# Designing a Nanobody Against Pyridoxine/Pyridoxamine 5'-Phosphate Oxidase

A lysine projects from a β-strand of pyridoxine/pyridoxamine 5'-phosphate oxidase from Nocardioides sp., placing a positive charge beside hydrophobic side chains and flanking helices. This surface is the target for a 124-residue nanobody. All structures and binding effects described here are computed predictions rather than measurements.

Target sequence: MGHLDLAALREEYARAGLDEADLAPDPIAMFDRWMGEAHDAIRHDANAMVLSTVGPDLAPSSRMLLLKGVAEDGFVFFTNTASLKGHELAANPRCSLLFPWHPLERQVRVDGVAAPLPRADVEAYFASRPRASQLGAWASHQSEVVSGRAELEAAYAAAEVRYPDQVPTPEEWGGYVVRPEVVEFWQGRTGRLHDRLRYRRTPGGWVTERLAP

Starting nanobody: QVQLVESGGGLVQAGGSLRLSCAASGRKSRFYARGWFRRAPGKEREFVATINWSEGNTFYTDSVKGRFTISRDHAKNTVSLQMNSLRPEDTAVYYCAATYLDFDPKNEKFFRYWGQGTRVTVSA

Predicted structure:
């Protein structure tokens, strides 16, 4: 927050609010606008989100992930497909994403369906990552309980020796695109009822609705 | 708001060189990637080159490999494109672009910020 303190920034966005006339034609365009504003205002990890998944026992689980891409076909992230979230998505592709932009009094919630990215796209993305991140993916490849940090450091060191040049994509390292069905934009207001505007997918595109706070 | 401003375009004979520069104004944010796209007359905009801002990894379209070099300057908050051995088919408006997200840095649909463009004309 080099030029604005957090309180001043929060007040600025809360004063402006969110009206129906402010909405973009579709939720991806609207998300792009809000993501850009969040990135400009929030020092680190404005692309951090909570992914919620549901397993075969219908119990929900959640964890933080970084959004890696967004386009007309959806929201892109990468993860270990052998992890709990990977198994849950394989069993039930319905999921939600939550972007908690508290410094701006904002939230975005995405309800949708996850689908695997094509393997070629996953490998291309993996190859573009820094070497340390690539080796880290091999260190976490086991995705099982480890005895401690020393075991993780040893796995990293082993991967470093094994792959002195190019680091291949681990088989269980994968990517998903979440096709949005509902996208809700929440804007807090100073001393007023908060704005909740959502896009809901229809056969003809998107409809927008205001919700009670 | 971040604004991108290109400079360095112009008219040059085939075989010549130009250096494009793109300054980002506003808050100093770390973009994941910045780069250049171009639109030749009557054609769609196409990928030219991008660079990962922190790590320095570069990507080039095949037709410019070995001739163009993208570089970054953290202190000046600029990205530059050194264009050598220019050909008439390089004639285009060149756009600076940036993104906060790192998936598919060759695809313009993932870039949020765009400059107004700078014209490069390469005469035979």
């Amino acid at each position: 927050m080099g030029h604005l303190d957090l309180a001043a920034l929060r007040e600025e966005y809360a004063r402006a609010g969110l009206d129906e006339a402010d909405l973009a034609p579709d939720p991806i365009a609207m998300f792009d606008r809000w993501m850009g504003e969040a990135h400009d205002a929030i020092r680190h990890d404005a692309n951090a989100m909570v992914l919620s998944t549901v397993g075969p026992d219908l119990a929900p689980s959640s964890r933080m992930l970084l959004l890696k891409g967004v386009a007309e076909d959806g929201f892109v992230f990468f993860t270990n497909t052998a992890s709990l979230k990977g198994h849950e998505l394989a069993a039930n592709p319905r999921c939600s994403l939550l972007f908690p932009w508290h410094p701006l009094e904002r939230q975005v919630r995405v309800d949708g369906v996850a689908a695997p990215l094509p393997r070629a796209d996953v490998e291309a993305y993996f190859a573009s990552r820094p070497r340390a991140s690539q080796l880290g993916a091999w260190a976490s490849h086991q995705s099982e309980v480890v005895s401690g940090r020393a075991e993780l450091e040893a796995a990293y060191a082993a991967a470093e020796v094994r792959y002195p040049d190019q680091v291949p994509t681990p088989e269980e390292w994968g990517g998903y695109v979440v096709r949005p069905e509902v996208v809700e934009f929440w804007q807090g207001r100073t001393g007023r009822l908060h704005d909740r505007l959502r896009y809901r997918r229809t056969p003809g595109g998107w409809v927008t609705e205001r919700l009670a706070p | 708001q971040v604004q991108l401003v290109e400079s360095g375009g112009g008219l040059v004979q085939a075989g010549g060189s130009l250096r494009l520069s793109c300054a980002a104004s506003g808050r100093k944010s770390r973009f994941y990637a910045r780069g250049w796209f171009r639109r030749a007359p009557g054609k769609e905009r196409e990928f030219v080159a991008t660079i990962n801002w922190s790590e320095g990894n570069t990507f080039y379209t095949d037709s410019v490999k070995g001739r163009f070099t993208i570089s970054r300057d953290h202190a000046k908050n600029t990205v530059s494109l050194q264009m050598n051995s220019l050909r008439p088919e390089d004639t285009a408006v060149y756009y600076c672009a940036a993104t906060y997200l790192d998936f598919d840095p060759k695809n313009e649909k993932f870039f949020r910020y765009w400059g107004q463009g700078t014209r490069v004309t390469v005469s035979a």

Numbering is sequential along each chain, not by an antibody scheme. Of the three binding loops, CDR3 makes most of the starting contacts. Each mutant is compared with the parent sequence, the best design up to that point.

## 1. Arg30Asp

In CDR1, Arg30 uses its backbone to hydrogen-bond with target His39. With aspartate here, predicted binding is weaker, and the change is dropped. The mutant has no reliable bound structure, and a backbone contact alone does not explain why the side chain matters.

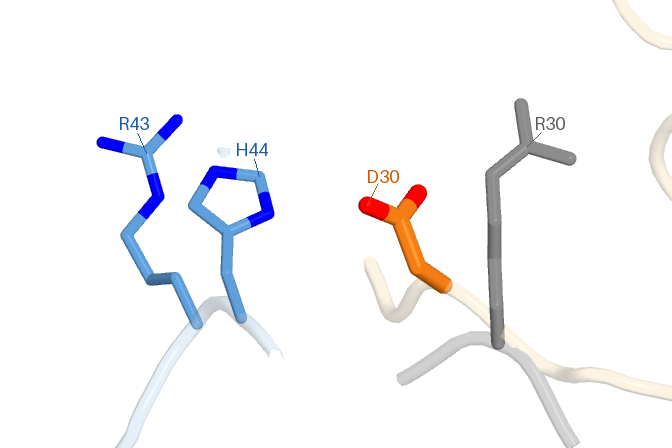
Arg30Asp, with the old side chain in gray, the new one in orange, and target Arg43 and His44 in blue. Only one of the repeated predictions is pictured each time, with dashes for its possible hydrogen bonds; a bond that most other predictions lack is treated as absent in the text.

## 2. Asp102Gln

Asp102 in CDR3 forms a salt bridge and a main-chain hydrogen bond with the target's strand lysine, Lys68, and also hydrogen-bonds to target Tyr125. Glutamine weakens predicted binding, so aspartate stays. No dependable complex emerges, probably because a neutral amide cannot balance the lysine's charge.

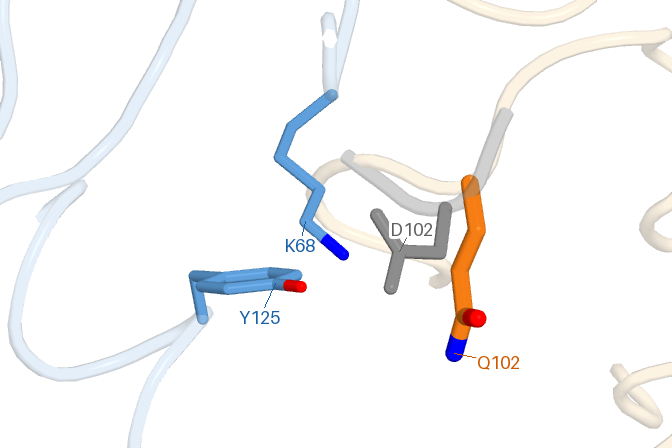
Asp102Gln beside target Lys68 and Tyr125.

## 3. Phe110Ile

The ring of CDR3 Phe110 lies across target strand residues Gly69, Val70 and Ala71. Predicted binding is weaker with isoleucine, and the parent sequence stands. The new contacts are uncertain, but a branched side chain may cover these small residues less well than a flat ring.

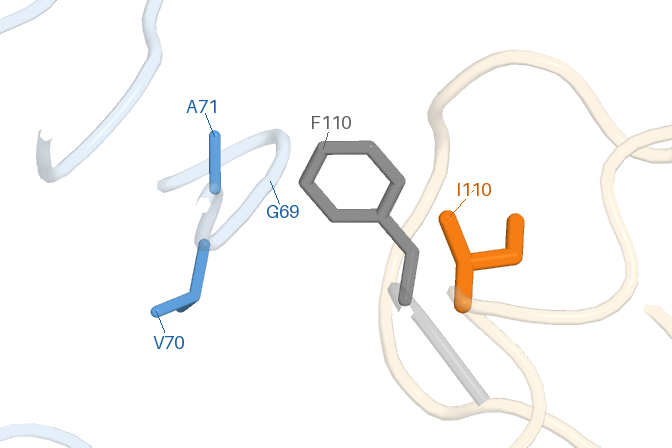
Phe110Ile with target Gly69, Val70 and Ala71.

## 4. Asn57Leu

Asn57 in CDR2 only grazes target Ser128. Leucine leaves predicted binding essentially unchanged and is not adopted. It finds no lasting contact, suggesting a peripheral position, although binder Arg30 gains a hydrogen bond to the backbone of target His39.

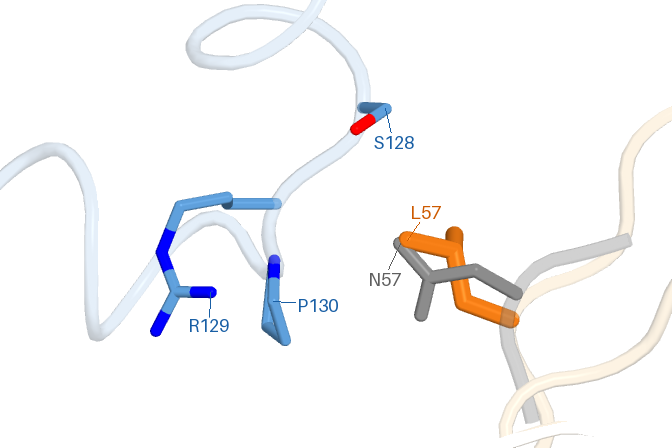
Asn57Leu near target Ser128, Arg129 and Pro130.

## 5. Tyr100Thr

Tyr100 in CDR3 rests against Gly36 and His39 of a target helix and hydrogen-bonds to its Asp40. Threonine gives weaker predicted binding and is discarded. The nanobody cannot be placed with confidence; threonine is probably too short to cover the helix face that glycine leaves open.

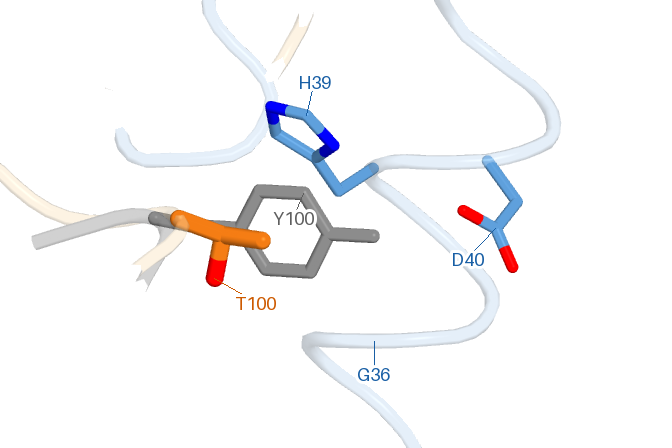
Tyr100Thr with target Gly36, His39 and Asp40.

## 6. Arg30His

Histidine replaces Arg30, whose backbone bonds to target His39. Predicted binding is weaker, so arginine remains. As with aspartate, the bound arrangement is unresolved. Arginine's length or positive charge may matter, though its contacts do not show how.

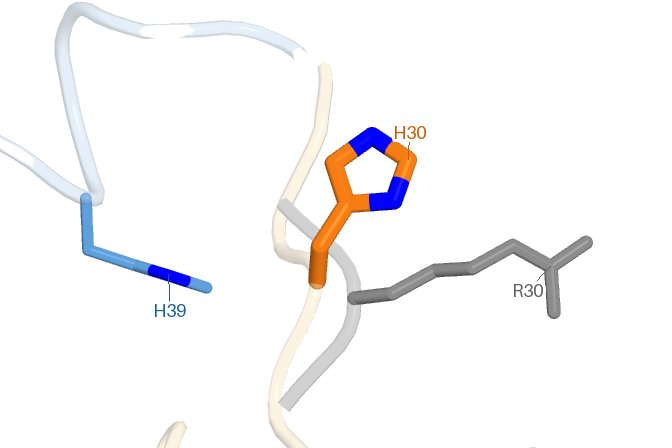
Arg30His overlaid on the earlier design's pose, with target His39.

## 7. Lys28Asn/Phe103Ile

Lys28 in CDR1 has no persistent partner. Phe103 in CDR3 contacts target Lys68, Val76, Phe78, Leu117 and Tyr125, and shares a main-chain hydrogen bond with that lysine. Together the changes strengthen predicted binding, and this mutant becomes the parent sequence.

Asn28 settles against target Gly36, Glu37 and Asp40. Ile103 touches target Lys68, Gly69, Phe78 and Tyr125 without the main-chain bond, while binder Phe110 leaves target Val70. The added helix contact may outweigh these losses, but neither change can be credited separately.

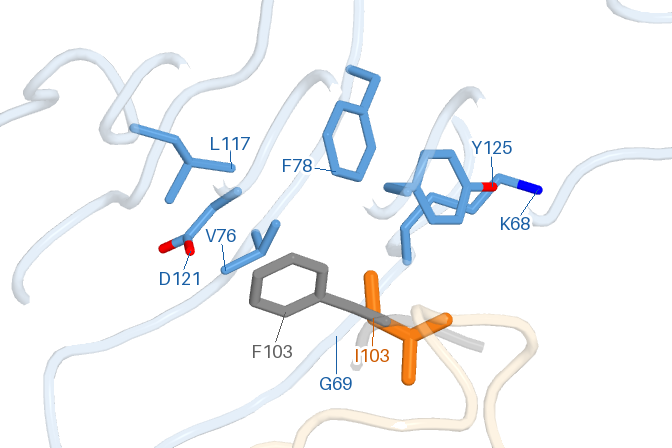
Phe103Ile among target residues including Lys68, Val76, Phe78 and Tyr125.

## 8. Asp104Pro

Asp104 in CDR3 makes only glancing contact with target Ala124, Tyr125 and Ser128. Predicted binding is stronger with proline, which is carried forward. Its ring nestles against target Phe78 and Tyr125, while binder Ile103 draws back from target Lys68, Gly69 and Phe78. A nonpolar ring likely suits this aromatic patch better than a carboxylate, and may also stiffen the loop.

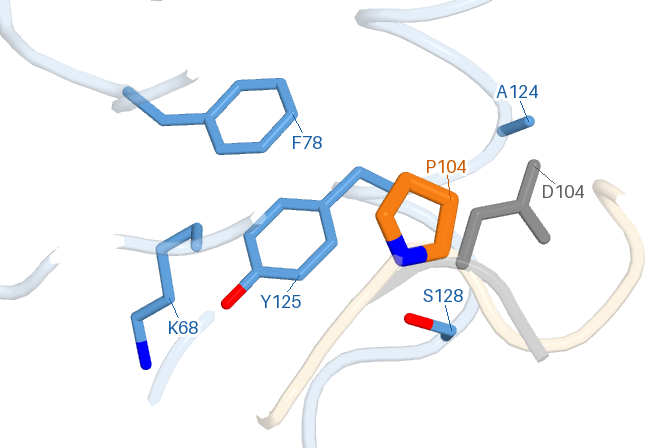
Asp104Pro with target Lys68, Phe78, Ala124, Tyr125 and Ser128.

## 9. Tyr100Lys

In the current parent sequence, Tyr100 covers target Met35, Gly36 and His39. Lysine makes predicted binding much weaker and is rejected. No trustworthy structure results, suggesting that a flexible, charged chain cannot replace the ring's broad face.

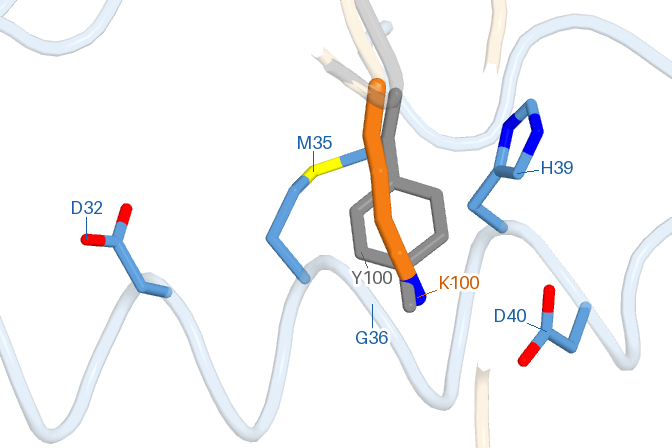
Tyr100Lys with target Asp32, Met35, Gly36, His39 and Asp40.

## 10. Arg27His/Tyr100Ser

Arg27 in CDR1 forms a salt bridge with target Glu12 and a hydrogen bond with target Tyr13, while binder Tyr100 covers the helix around target Gly36. Predicted binding is far weaker for this pair, and neither change is kept.

The nanobody shifts. His27 meets target Arg33 and hydrogen-bonds to target Glu37, while Ser100 merely brushes the target's Lys68 strand. Losing the ring is a plausible cause, but the broken salt bridge may contribute.

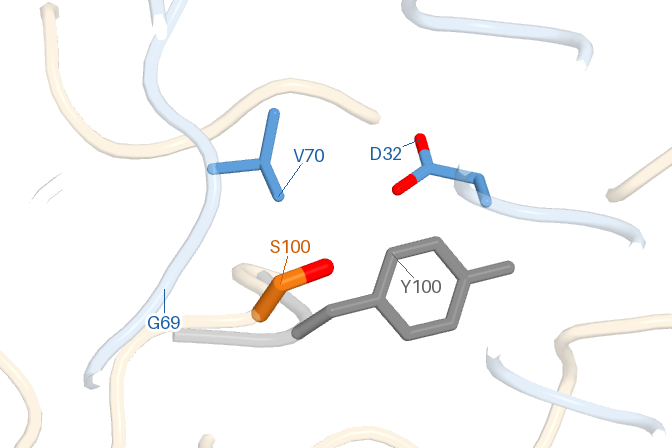
Tyr100Ser, with the old binder overlaid on the new pose, near target Asp32, Gly69 and Val70.

## 11. Tyr100Arg

Arginine replaces the tyrosine lying on target Met35, Gly36 and His39. The result is much weaker predicted binding, so tyrosine stays. Arg100 forms a salt bridge with target Asp32, but the nanobody moves: its Arg30 loses the bond to target His39, and its Pro104 leaves target Phe78. The new charge pair apparently cannot repay the disturbed fit.

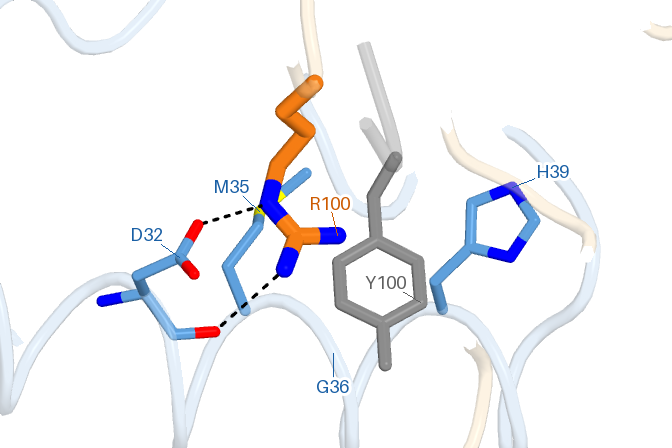
Tyr100Arg with target Asp32, Met35, Gly36 and His39.

## 12. Asp102Tyr/Arg112Trp

Asp102 now forms salt bridges with target Lys68 and Arg129, and CDR3 Arg112 pairs with target Asp32. With both made aromatic, predicted binding is far weaker, and the mutant is set aside. Its bound position is uncertain. Lost charge pairing and added bulk are likely causes, though each change's share is unknown.

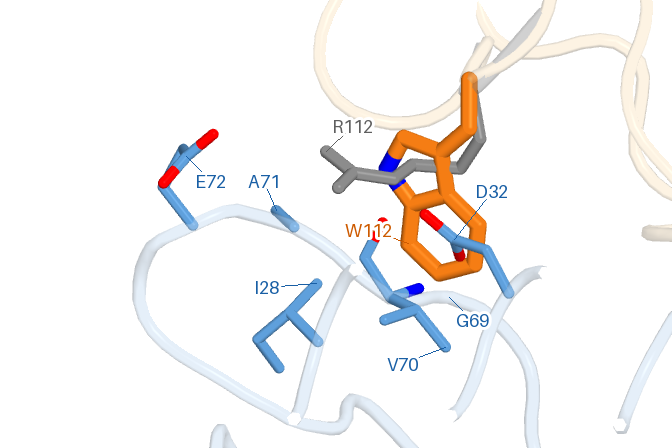
Arg112Trp overlaid on the earlier design's pose, with target residues including Ile28, Asp32 and Glu72.

## 13. Phe110Tyr

At this stage Phe110 contacts target Gly69, Ala71 and Val76. Tyrosine yields stronger predicted binding and joins the parent sequence. It keeps those contacts and adds target Val70. Binder Arg112 gains a salt bridge to target Glu72, while binder Lys109 loses one to target Asp121. Unlike isoleucine, tyrosine preserves the flat ring, and it may sit better on the strand; its hydroxyl has no evident bonding partner on the target.

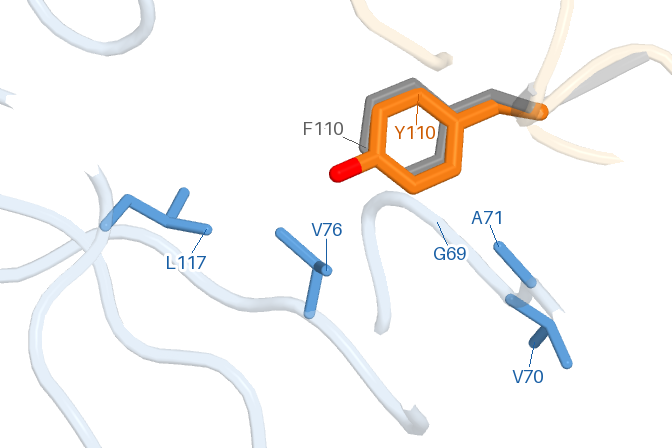
Phe110Tyr with target Gly69, Val70, Ala71, Val76 and Leu117.

## 14. Ile103Asn

Ile103 now only skims target Lys68, Gly69 and Tyr125. Predicted binding weakens with asparagine, so isoleucine is retained. Asn103 hydrogen-bonds to target Tyr125, but binder Pro104 loses that residue as binder Pro105 moves from target Ser128 onto Phe78 and Tyr125. Binder Tyr113 also loses its hydrogen bond to the backbone of target Asp32. The rearrangement seems to cost more than the new bonding returns.

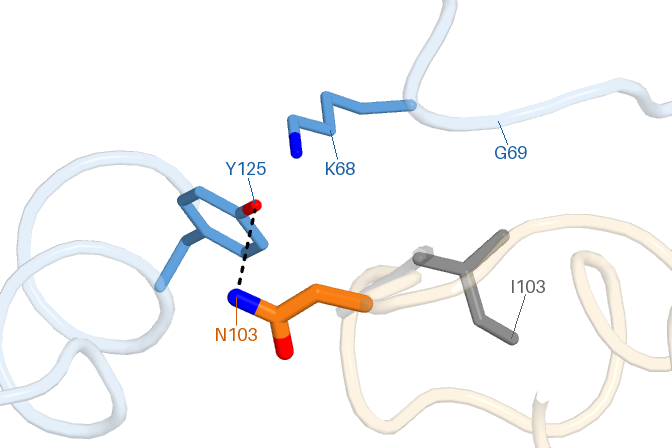
Ile103Asn beside target Lys68, Gly69 and Tyr125.

## 15. Ile103Trp

Tryptophan replaces the same lightly engaged isoleucine. Predicted binding is much weaker, and the parent sequence is unchanged. Trp103 leans on target Tyr125 and hydrogen-bonds to target Ser128, but binder Pro104 again loses that tyrosine, and binder Arg112 parts from target Glu72. Like asparagine, tryptophan appears to gain contacts at its neighbor's expense.

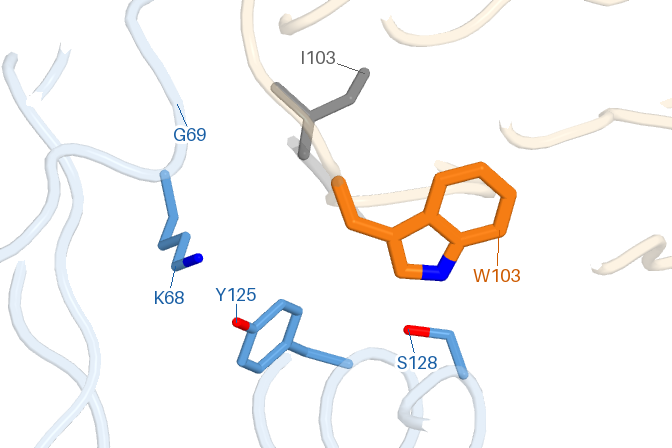
Ile103Trp with target Lys68, Gly69, Tyr125 and Ser128.

## 16. Asn57Tyr/Pro105Ser

Asn57 has no stable target contact, while Pro105 in CDR3 rests on target Ser128. This combination weakens predicted binding and is not kept. Tyr57 reaches target Pro130, Ser105 scarcely meets target Ala124, and binder Tyr113 loses its bond to target Asp32. A looser CDR3 could be responsible, but neither change is tested alone.

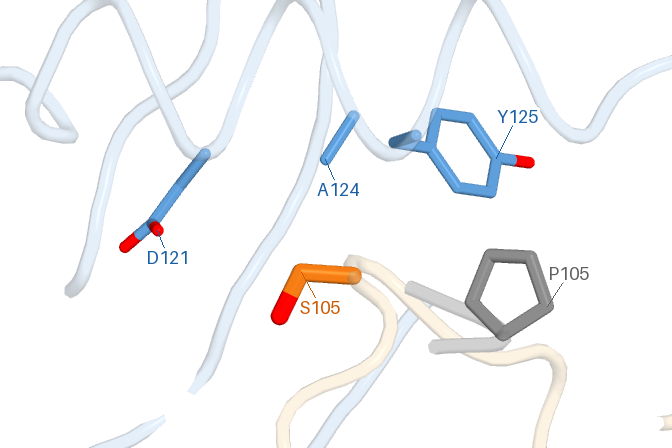
Pro105Ser, with the old binder overlaid on the new pose, near target Asp121, Ala124 and Tyr125.

## What the target asks of a binder

The best design is mutant 13, which carries Lys28Asn/Phe103Ile/Asp104Pro/Phe110Tyr. Its predicted binding is much stronger than that of the starting nanobody, and its interface is modelled with confidence.

Final sequence: QVQLVESGGGLVQAGGSLRLSCAASGRNSRFYARGWFRRAPGKEREFVATINWSEGNTFYTDSVKGRFTISRDHAKNTVSLQMNSLRPEDTAVYYCAATYLDIPPKNEKYFRYWGQGTRVTVSA

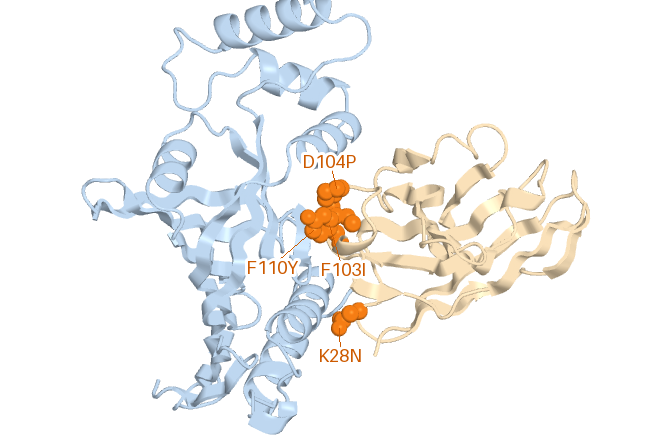
The final complex, with the target pale blue, the binder pale orange, and side chains that differ from the start as orange spheres.

The predictions favor an interface carried by CDR3, with rings on the target's packing surfaces: Tyr100 on the helix at Gly36, Tyr110 along the strand from Gly69 to Ala71, and Pro104 against Phe78 and Tyr125. They also favor matched charges, with binder Asp102 opposite target Lys68 and, less directly tested, binder Arg112 opposite target Asp32 and Glu72. In CDR1 they support Arg30, while the evidence for Arg27 and Asn28 comes only from paired changes.

The predictions argue against small or positively charged residues at binder position 100, removing the charge at 102, and losing the ring at 110. At 103 they prefer isoleucine to asparagine or tryptophan, whose new contacts come with the loss of established ones nearby.